The starting design is a 64-residue minibinder, two helices joined by a short loop, and it has no confidently predicted position on its target, a PTS EIIA type-1 domain-containing protein from Erysipelotrichaceae.

Target: MFKLFKKEKSQNVYSPMNGKYVALENVKDEVFASKMMGDGFAIEPDELKIFAPLNGKVSMVAKTKHAIGITTNDGIELLIHFGLDTVALNGEGMNVLVNEGDEVVRGMQLMEGDANFLKQKQIDVTTMVILMSESKISKRLETDKNVSIDDVIMVCDKK

Starting design: QQEESAREEAVRQFEILAEKITRFFKELRDSHSDKENKKVFDRIFAQVLRRVRKKRAKLLRRLR

A model of the two together, with the target as the first chain:
């Protein structure tokens, strides 16, 4: 009973990548670390593959391939931003596997990065997940540690 | 006078950050097809700008 009630009142947000959890305030880009774009978290990835952190609809794919937006039926909006300063790559080294309007389920692969290209360009591949909607984060991981795409990183209240 | 100089520096650093955030969002918007998703971008940008405006107002009140 209480599991069903809890599920209806909150949305789990899983890690989009296998890697190391990084608290958003520790990201080396003040645009994200200031949380003015929104609260959230980051991952220092082990693999350059991004997976859907929840069920939803792809609401945005940046033309330069560095960012993907996902919106849930309940109005939670996430921005997944691959790497730091990656808009400047103009789509190179990134391959998005979904289109705007696609329905996605948690764990579906959304994009991948070219590890050799990005290493050659010395790109910081730290990836941010930003809660763009005004939902509250009721629970979050608070300790830097390794995570997988099956780990819940934060829980958002649906309203 | 040390308090006034520290306040002026705090305002300057906030404005630099606010400009970086505005430029970041503009670049994200310009890197995307504006016809298919303009409404979503406009709504999100309005939320971000409201957040920035609230933080600026709070900073200015604390420095007065």
């Amino acid at each position: 009973m209480f599991k069903l009630f809890k599920k209806e009142k909150s949305q789990n947000v899983y890690s989009p990548m296998n890697g190391k959890y990084v608290a958003l305030e520790n990201v080396k880009d003040e645009v994200f670390a200031s949380k003015m774009m929104g609260d959230g978290f980051a991952i220092e990835p082990d693999e350059l593959k991004i997976f859907a952190p929840l069920n939803g609809k792809v609401s945005m794919v940046a033309k330069t391939k560095h960012a993907i937006g996902i919106t849930t039926n309940d109005g939670i909006e996430l921005l997944i931003h691959f790497g730091l300063d990656t808009v400047a790559l103009n789509g190179e080294g990134m391959n998005v596997l979904v289109n705007e309007g696609d329905e996605v389920v948690r764990g579906m692969q959304l994009m991948e990065g070219d590890a050799n290209f990005l290493k050659q360009k010395q790109i910081d591949v730290t990836t941010m997940v930003i809660l763009m909607s005004e939902s509250k984060i009721s629970k979050r991981l608070e300790t830097d540690k390794n995570v997988s795409i099956d780990d819940v990183i934060m829980v958002c209240d649906k309203k | 006078q040390q308090e006034e100089s520290a306040r002026e520096e705090a305002v300057r650093q906030f404005e630099i950050l606010a400009e970086k955030i505005t430029r970041f969002f503009k670049e994200l918007r310009d890197s995307h097809s504006d016809k298919e998703n303009k409404k979503v971008f406009d709504r999100i940008f309005a939320q971000v700008l409201r957040r920035v405006r609230k933080k600026r107002a709070k900073l200015l009140r604390r420095l007065r």

Every structure and every verdict on binding here comes from computation, with no affinity measured. Each mutant is built on, and compared with, the best design so far, called the working design. Residues belong to the binder unless assigned to the target.

## Mutant 1

Problem: The old residues have no reliable contacts to describe. What does p.Leu28Phe + p.His32Ala + p.Gln47Met do, changing helix 1, the loop and helix 2 respectively?

Solution: Predicted binding is far stronger, and this becomes the working design. Phe28 lies against target Met60, Ala67 and Leu79, Ala32 against target Met60, and Met47 against target Ser133 and Glu134. The aromatic ring plausibly suits that nonpolar patch, though no single replacement can take the credit.

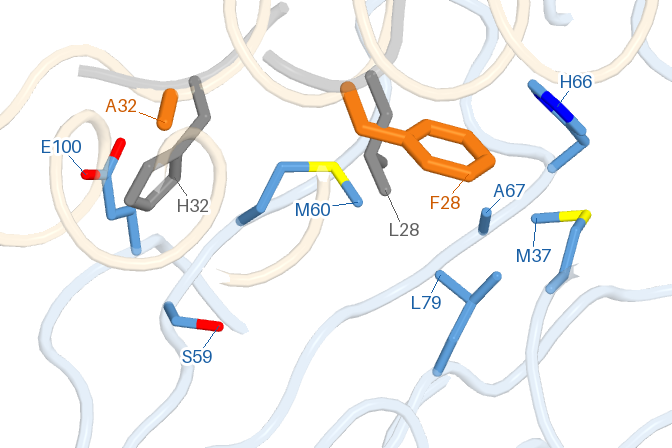
p.Leu28Phe + p.His32Ala near target Met60, Ala67 and Leu79, with the old binder overlaid on the new pose, old side chains gray, new ones orange and target residues blue. These views use one predicted model apiece and draw its polar contacts as dashes; the discussion ignores those that don't recur across predictions.

## Mutant 2

Problem: Phe14 in helix 1 touches target Met36. In helix 2, Phe41 covers target Ser59, Met60 and Met132, while Val48 grazes target Met36 and Met37. How does p.Phe14Ile + p.Phe41Gln + p.Val48Trp fare?

Solution: It is predicted to weaken binding greatly. The binder no longer docks with confidence. Losing two rings that meet methionines may be responsible, as may crowding by tryptophan.

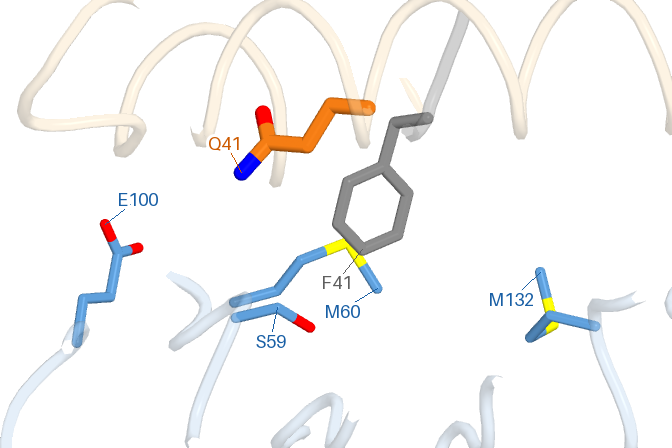
p.Phe41Gln with target Ser59, Met60 and Met132.

## Mutant 3

Problem: Ser31, ending helix 1, nestles against target Met60 and Ala62 and hydrogen-bonds to the backbone of target Lys63. What follows from p.Ser31Tyr?

Solution: Predicted binding is much weaker, and the placement becomes uncertain. Tyrosine is probably too large for this close approach, and its distant hydroxyl is unlikely to reproduce serine's bond.

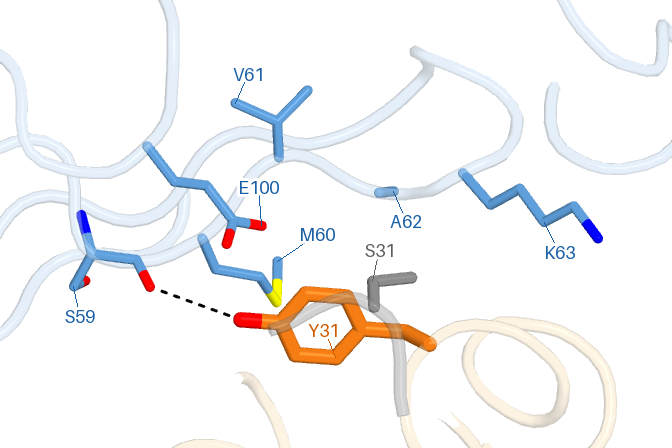
p.Ser31Tyr beside target Met60, Ala62 and Lys63.

## Mutant 4

Problem: Asp30 in helix 1 hydrogen-bonds through its backbone to target Lys63. What is the effect of p.Asp30Thr?

Solution: This replacement is predicted to weaken binding sharply, leaving no dependable pose. A backbone contact does little to explain that; perhaps branched threonine disturbs the end of the helix.

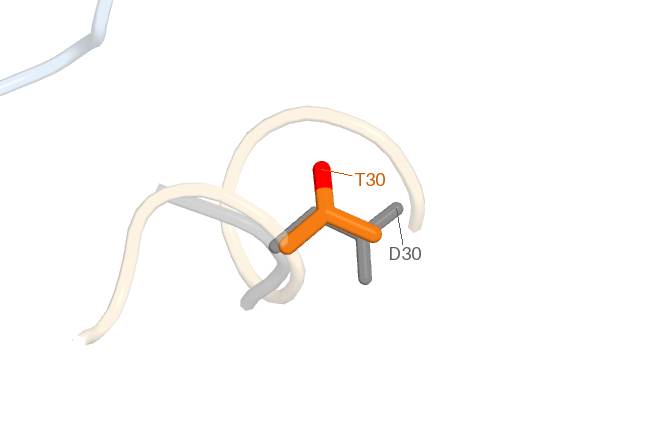
p.Asp30Thr overlaid on the earlier pose, with no target residue near enough to draw.

## Mutant 5

Problem: Phe28 meets target Met60, Ala67 and Leu79, Ser31 bonds to the target's Lys63 backbone, and the backbone of loop residue Asp34 bonds to target Glu100. What about p.Phe28Tyr + p.Ser31Glu + p.Asp34Ala?

Solution: Predicted binding is far weaker. With no credible docking to inspect, two suspects are a hydroxyl entering the nonpolar patch and a long, charged side chain crowding serine's place.

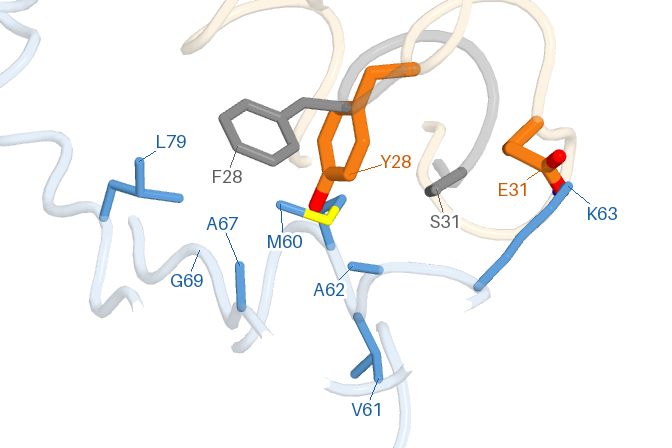
p.Phe28Tyr + p.Ser31Glu overlaid on the earlier pose, near target Met60, Lys63 and Leu79.

## Mutant 6

Problem: Met47 rests on target Ser133 and Glu134, while Lys26 in helix 1 and Leu59 in helix 2 have no lasting target partners. How does p.Lys26Thr + p.Met47Arg + p.Leu59Ile compare?

Solution: The trio is predicted to weaken binding substantially. Arg47 forms a salt bridge with target Glu77 and bonds to the target's Met132 backbone, while Thr26 and Ile59 stay unengaged. Elsewhere some packing is gained, but Leu17 loses target Met36, Ser31 loses target Met60 and Asp34 loses target Glu100. The new charge pair apparently cannot offset the rearrangement.

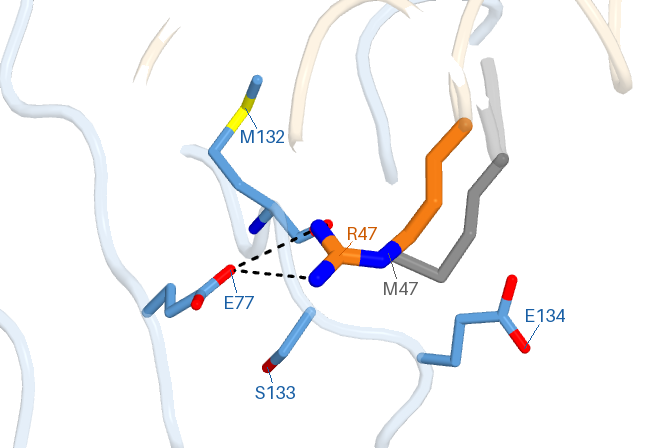
p.Met47Arg among target Glu77, Met132 and Glu134.

## Mutant 7

Problem: Val40 in helix 2 leans on target Glu77. What does p.Val40Leu do?

Solution: Predicted binding is stronger, and the working design now carries Leu40. It touches the same glutamate. Glu27 gains a hydrogen bond to target Thr64, while Asp30's bond to target Lys63 and Phe41's contact with target Met132 disappear. Leucine may fit the glutamate's aliphatic stem better, and it generally favors helices more than valine does.

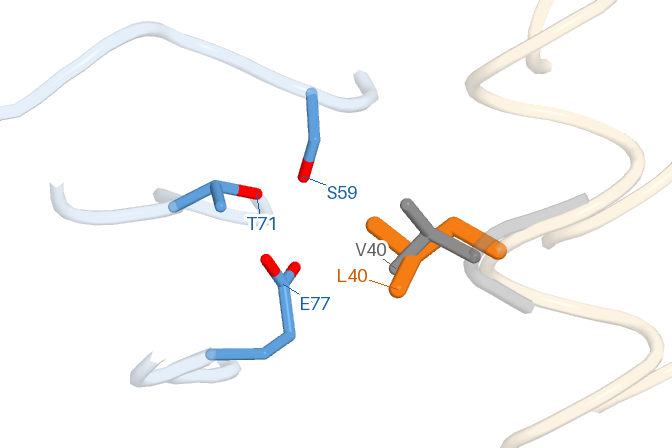
p.Val40Leu with target Ser59, Thr71 and Glu77.

## Mutant 8

Problem: Asp34 bonds through its backbone to target Glu100, despite their like charges. In helix 2, Glu36 has no regular target contact and Val52 touches target Met36. What results from p.Asp34Ser + p.Glu36Arg + p.Val52Leu?

Solution: Predicted binding is much weaker. Leu52 keeps target Met36, but Phe14 and Leu17 lose it, neither Ser34 nor Arg36 engages the target, and Glu27's bond goes. These losses seem to outweigh both the removed repulsion and new salt bridges from Lys20 to target Glu30 and Arg43 to target Glu77.

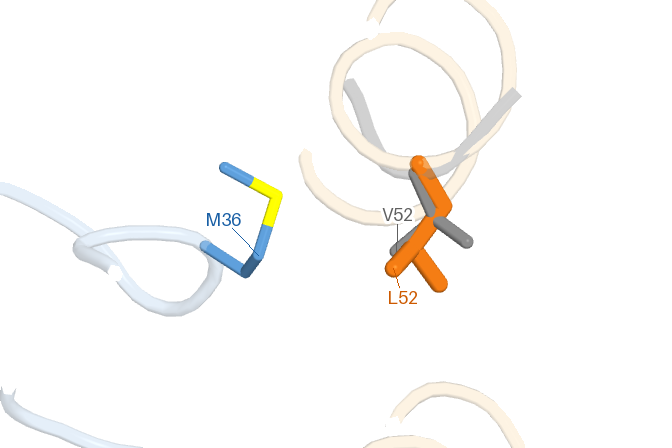
p.Val52Leu beside target Met36.

## Mutant 9

Problem: Phe25 in helix 1 spans target Met37 and Met132. How does p.Phe25Leu fare?

Solution: Predicted binding is essentially unchanged, and the working design keeps Phe25. Leucine retains only target Met37, suggesting that a smaller hydrophobic side chain suffices here.

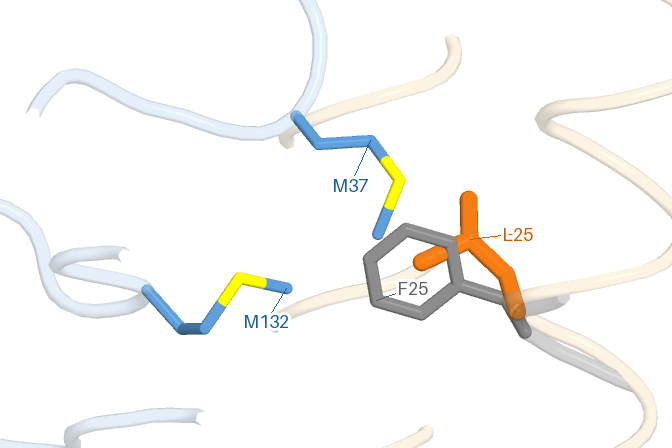
p.Phe25Leu with target Met37 and Met132.

## Mutant 10

Problem: Glu27 in helix 1 bonds to target Thr64, Phe41 lies on target Ser59 and Met60, and Ile44 in helix 2 meets target Glu77 and Met132. What does p.Glu27Thr + p.Phe41Lys + p.Ile44Met bring?

Solution: Much weaker binding is predicted. Thr27 makes a backbone bond with target Lys63, Lys41 pairs with target Glu100, and Met44 adds target Met60 to isoleucine's partners. Meanwhile Phe24 leaves target Val31 and Phe32 for target His66, Ala67 and Leu79. This shift, or exchanging a ring for a charge at 41, may account for the loss.

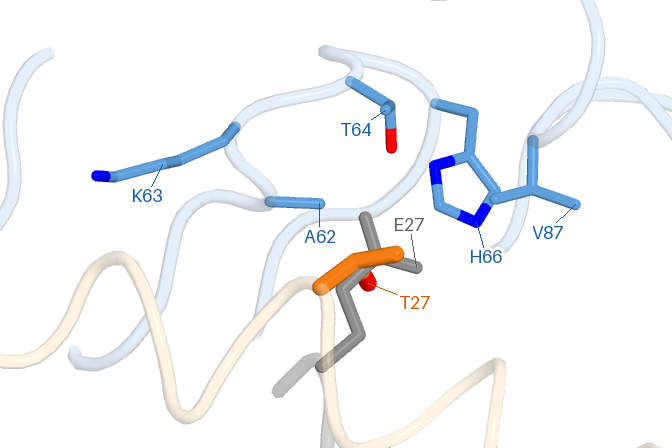
p.Glu27Thr near target Lys63, Thr64 and His66.

## Mutant 11

Problem: Phe24 in helix 1 touches target Val31, Phe32 and Met37, Glu27 bonds to target Thr64, and Phe41 covers target Ser59 and Met60. What about p.Phe24Ile + p.Glu27Asp + p.Phe41Trp?

Solution: Predicted binding stays about level, so nothing is carried forward. Ile24 keeps only target Val31, and Asp27 lacks a stable partner. Trp41 hydrogen-bonds to target Ser59 and contacts target Met60 and Met132, while Arg51 gains a bond to the target's Met37 backbone. Gains along helix 2 may balance losses along helix 1.

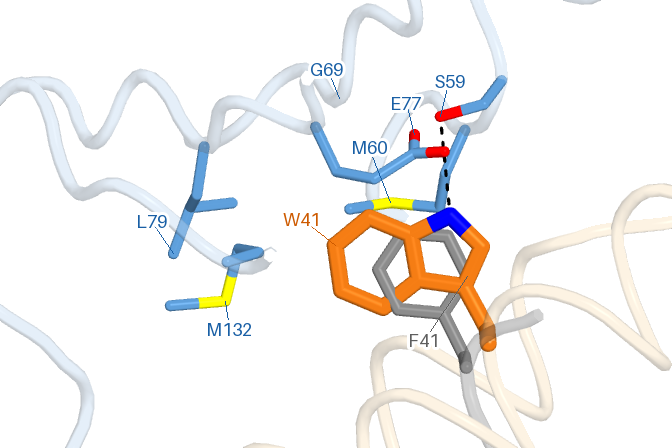
p.Phe41Trp among target Ser59, Met60 and Met132.

## Mutant 12

Problem: Loop residue Ser33 bonds to target Glu100 through both backbone and side chain, Phe41 sits on target Ser59 and Met60, and Arg50 in helix 2 brushes target Glu134. How does p.Ser33Asp + p.Phe41Met + p.Arg50Ser compare?

Solution: It is predicted to weaken binding severely. Asp33 hardly reaches target Glu100, Met41 only skims target Met60, and Ser50 has no persistent contact. Swapping a hydrogen-bond donor for a negative charge beside glutamate is a likely cost, as is the thinner packing at 41.

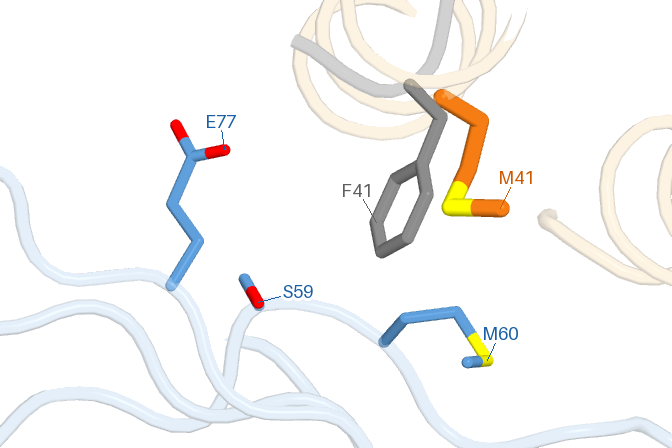
p.Phe41Met near target Ser59, Met60 and Glu77.

## Mutant 13

Problem: Lys20 in helix 1 lies along target Val31, Ala32 lightly contacts target Ser59, Met60 and Glu100, and Val52 meets target Met36. What follows from p.Lys20Trp + p.Ala32Lys + p.Val52Ser?

Solution: Predicted binding is far weaker, and no reliable arrangement emerges. Added bulk at 20 or 32 could obstruct docking, and serine offers methionine little nonpolar surface, but these effects cannot be separated.

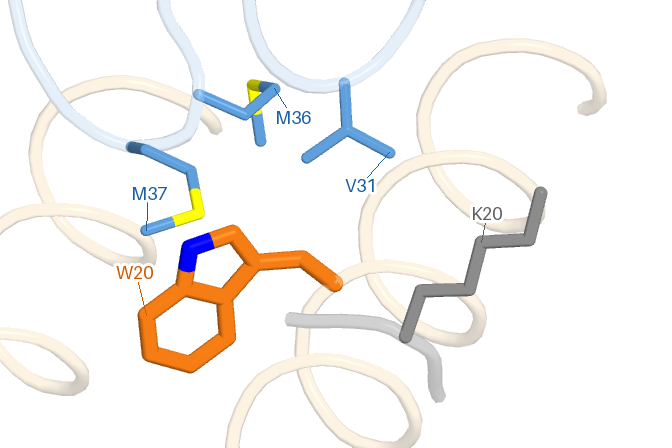
p.Lys20Trp with target Val31, Met36 and Met37.

## Mutant 14

Problem: Glu27 bonds to target Thr64, Phe28 touches target Met60 and Leu79, and Arg51 in helix 2 lies against target Met36 and bonds to its backbone. What does p.Glu27Phe + p.Phe28Tyr + p.Arg51Met do?

Solution: The combination is predicted to weaken binding greatly. The binder sits differently, with none of the new residues in sustained contact. Removing hydrogen-bonding side chains from both helices while making the ring at 28 more polar may undo the original fit.

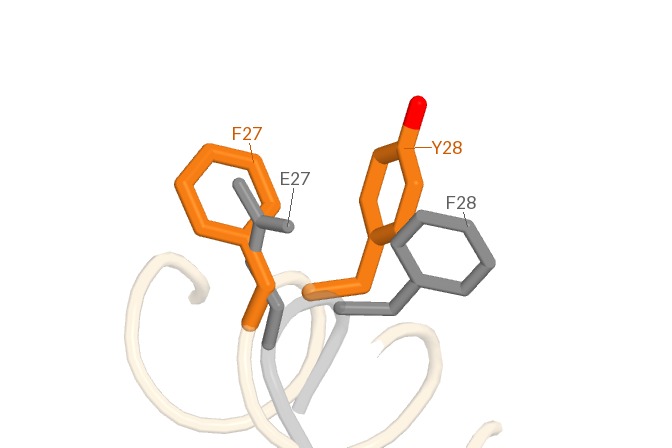
p.Glu27Phe + p.Phe28Tyr with the old binder overlaid on the new pose and no target residue within drawing range.

## Mutant 15

Problem: Leu17 in helix 1 contacts target Glu30, Val31 and Met36. Asn37, early in helix 2, bonds to target Glu100 and the target's Ser59 backbone, and Phe41 covers target Ser59 and Met60. How does p.Leu17Gln + p.Asn37Ser + p.Phe41Tyr fare?

Solution: Predicted binding is considerably weaker. Tyr41 keeps target Met60 and bonds to target Ser59, but Gln17 retains only target Met36, Ser37 loses both of asparagine's bonds, and Asp34 lets go of target Glu100. Serine is probably too short to bridge these partners, and glutamine a poorer match for the nonpolar surface.

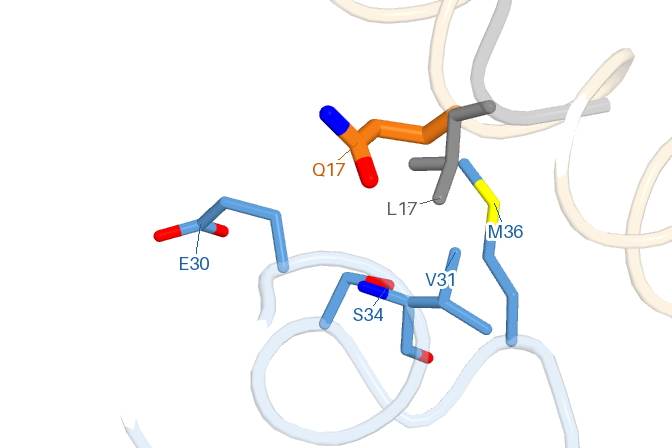
p.Leu17Gln near target Glu30, Val31 and Met36.

## Mutant 16

Problem: Phe24 meets target Val31, Phe32 and Met37, Glu27 bonds to target Thr64, and Ala32 just reaches target Ser59, Met60 and Glu100. What results from p.Phe24Glu + p.Glu27Asp + p.Ala32Gln?

Solution: Predicted binding is weaker. Glu24 bonds to target His66 and His81, Asp27 bonds to target Lys63 and Thr64, and Gln32 rests on target Met60. The added polar contacts seem not to repay the hydrophobic packing surrendered at 24, together with contacts lost by Ser31, Ile44 and Met47.

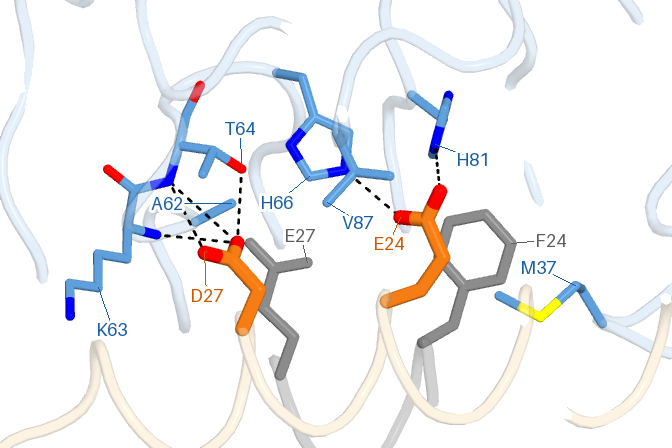
p.Phe24Glu + p.Glu27Asp near target Lys63, Thr64, His66 and His81.

## Mutant 17

Problem: Glu27 bonds to target Thr64, Phe28 lies on target Met60 and Leu79, and Arg51 holds target Met36. What about p.Glu27Phe + p.Phe28Leu + p.Arg51Met?

Solution: Once more, predicted binding is far weaker. The binder changes position, and none of the new residues settles on the target. Tyrosine's hydroxyl therefore seems unlikely to be the whole explanation for mutant 14. Both mutants lose Glu27, Phe28 and Arg51, and the damage cannot be assigned to any one.

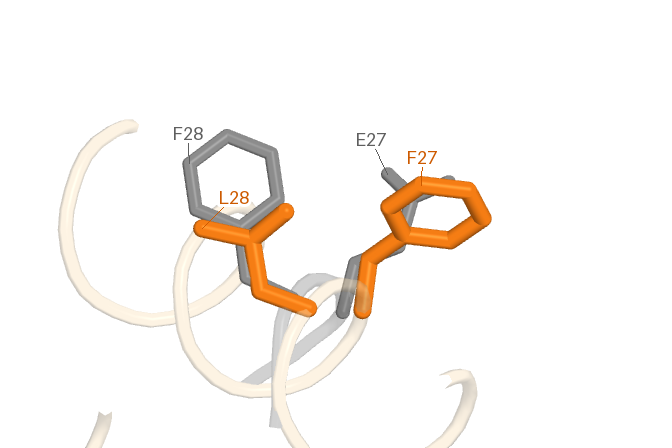
p.Glu27Phe + p.Phe28Leu with the old binder overlaid on the new pose and no target residue close enough to show.

## What the target wants

The best design is mutant 7, carrying p.Leu28Phe + p.His32Ala + p.Val40Leu + p.Gln47Met. Its interface is confidently modelled, and its predicted binding is far stronger than the starting design's.

Final design: QQEESAREEAVRQFEILAEKITRFFKEFRDSASDKENKKLFDRIFAMVLRRVRKKRAKLLRRLR

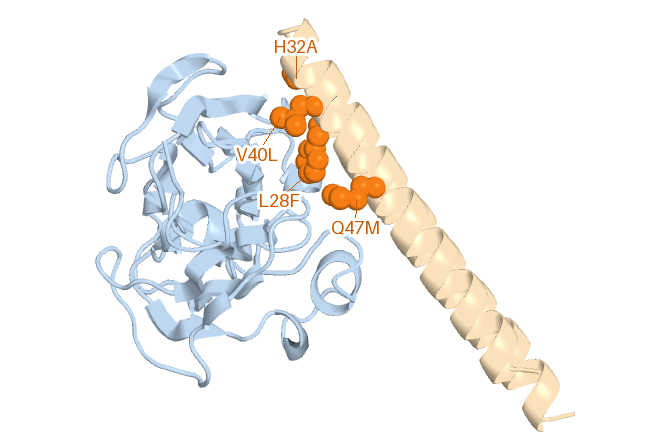
The whole final complex, with the target pale blue, the binder pale orange and side chains that differ from the start as orange spheres.

The predictions favor hydrophobic coverage of the target's methionines. Phe14, Leu17, Ile21, Phe24, Phe25, Val48 and Val52 gather around target Met36 and Met37, with Leu17 and Phe24 also reaching target Val31. Phe28 and Phe41 flank target Met60, while Leu40, Ile44 and Met47 extend across target Glu77 and Met132 to Glu134. Leucine is preferred to valine at 40 and tolerated at 25. Tryptophan at 41 and isoleucine at 24 appear acceptable, though only in a shared mutant.

The favored design also has well-placed polar groups: a small Ser31 against the target's Lys63 backbone, Ser33 and Asn37 at target Glu100, Glu27 at target Thr64, and Arg51 and Lys55 along the target's backbone at Met36 and Ser34.

The clearest things to avoid, each tested alone, are bulky tyrosine at 31 and threonine in place of Asp30. Combined replacements argue more tentatively against giving up Phe28, placing an acid at 33, or trading hydrophobic packing for salt bridges and extra hydrogen bonds.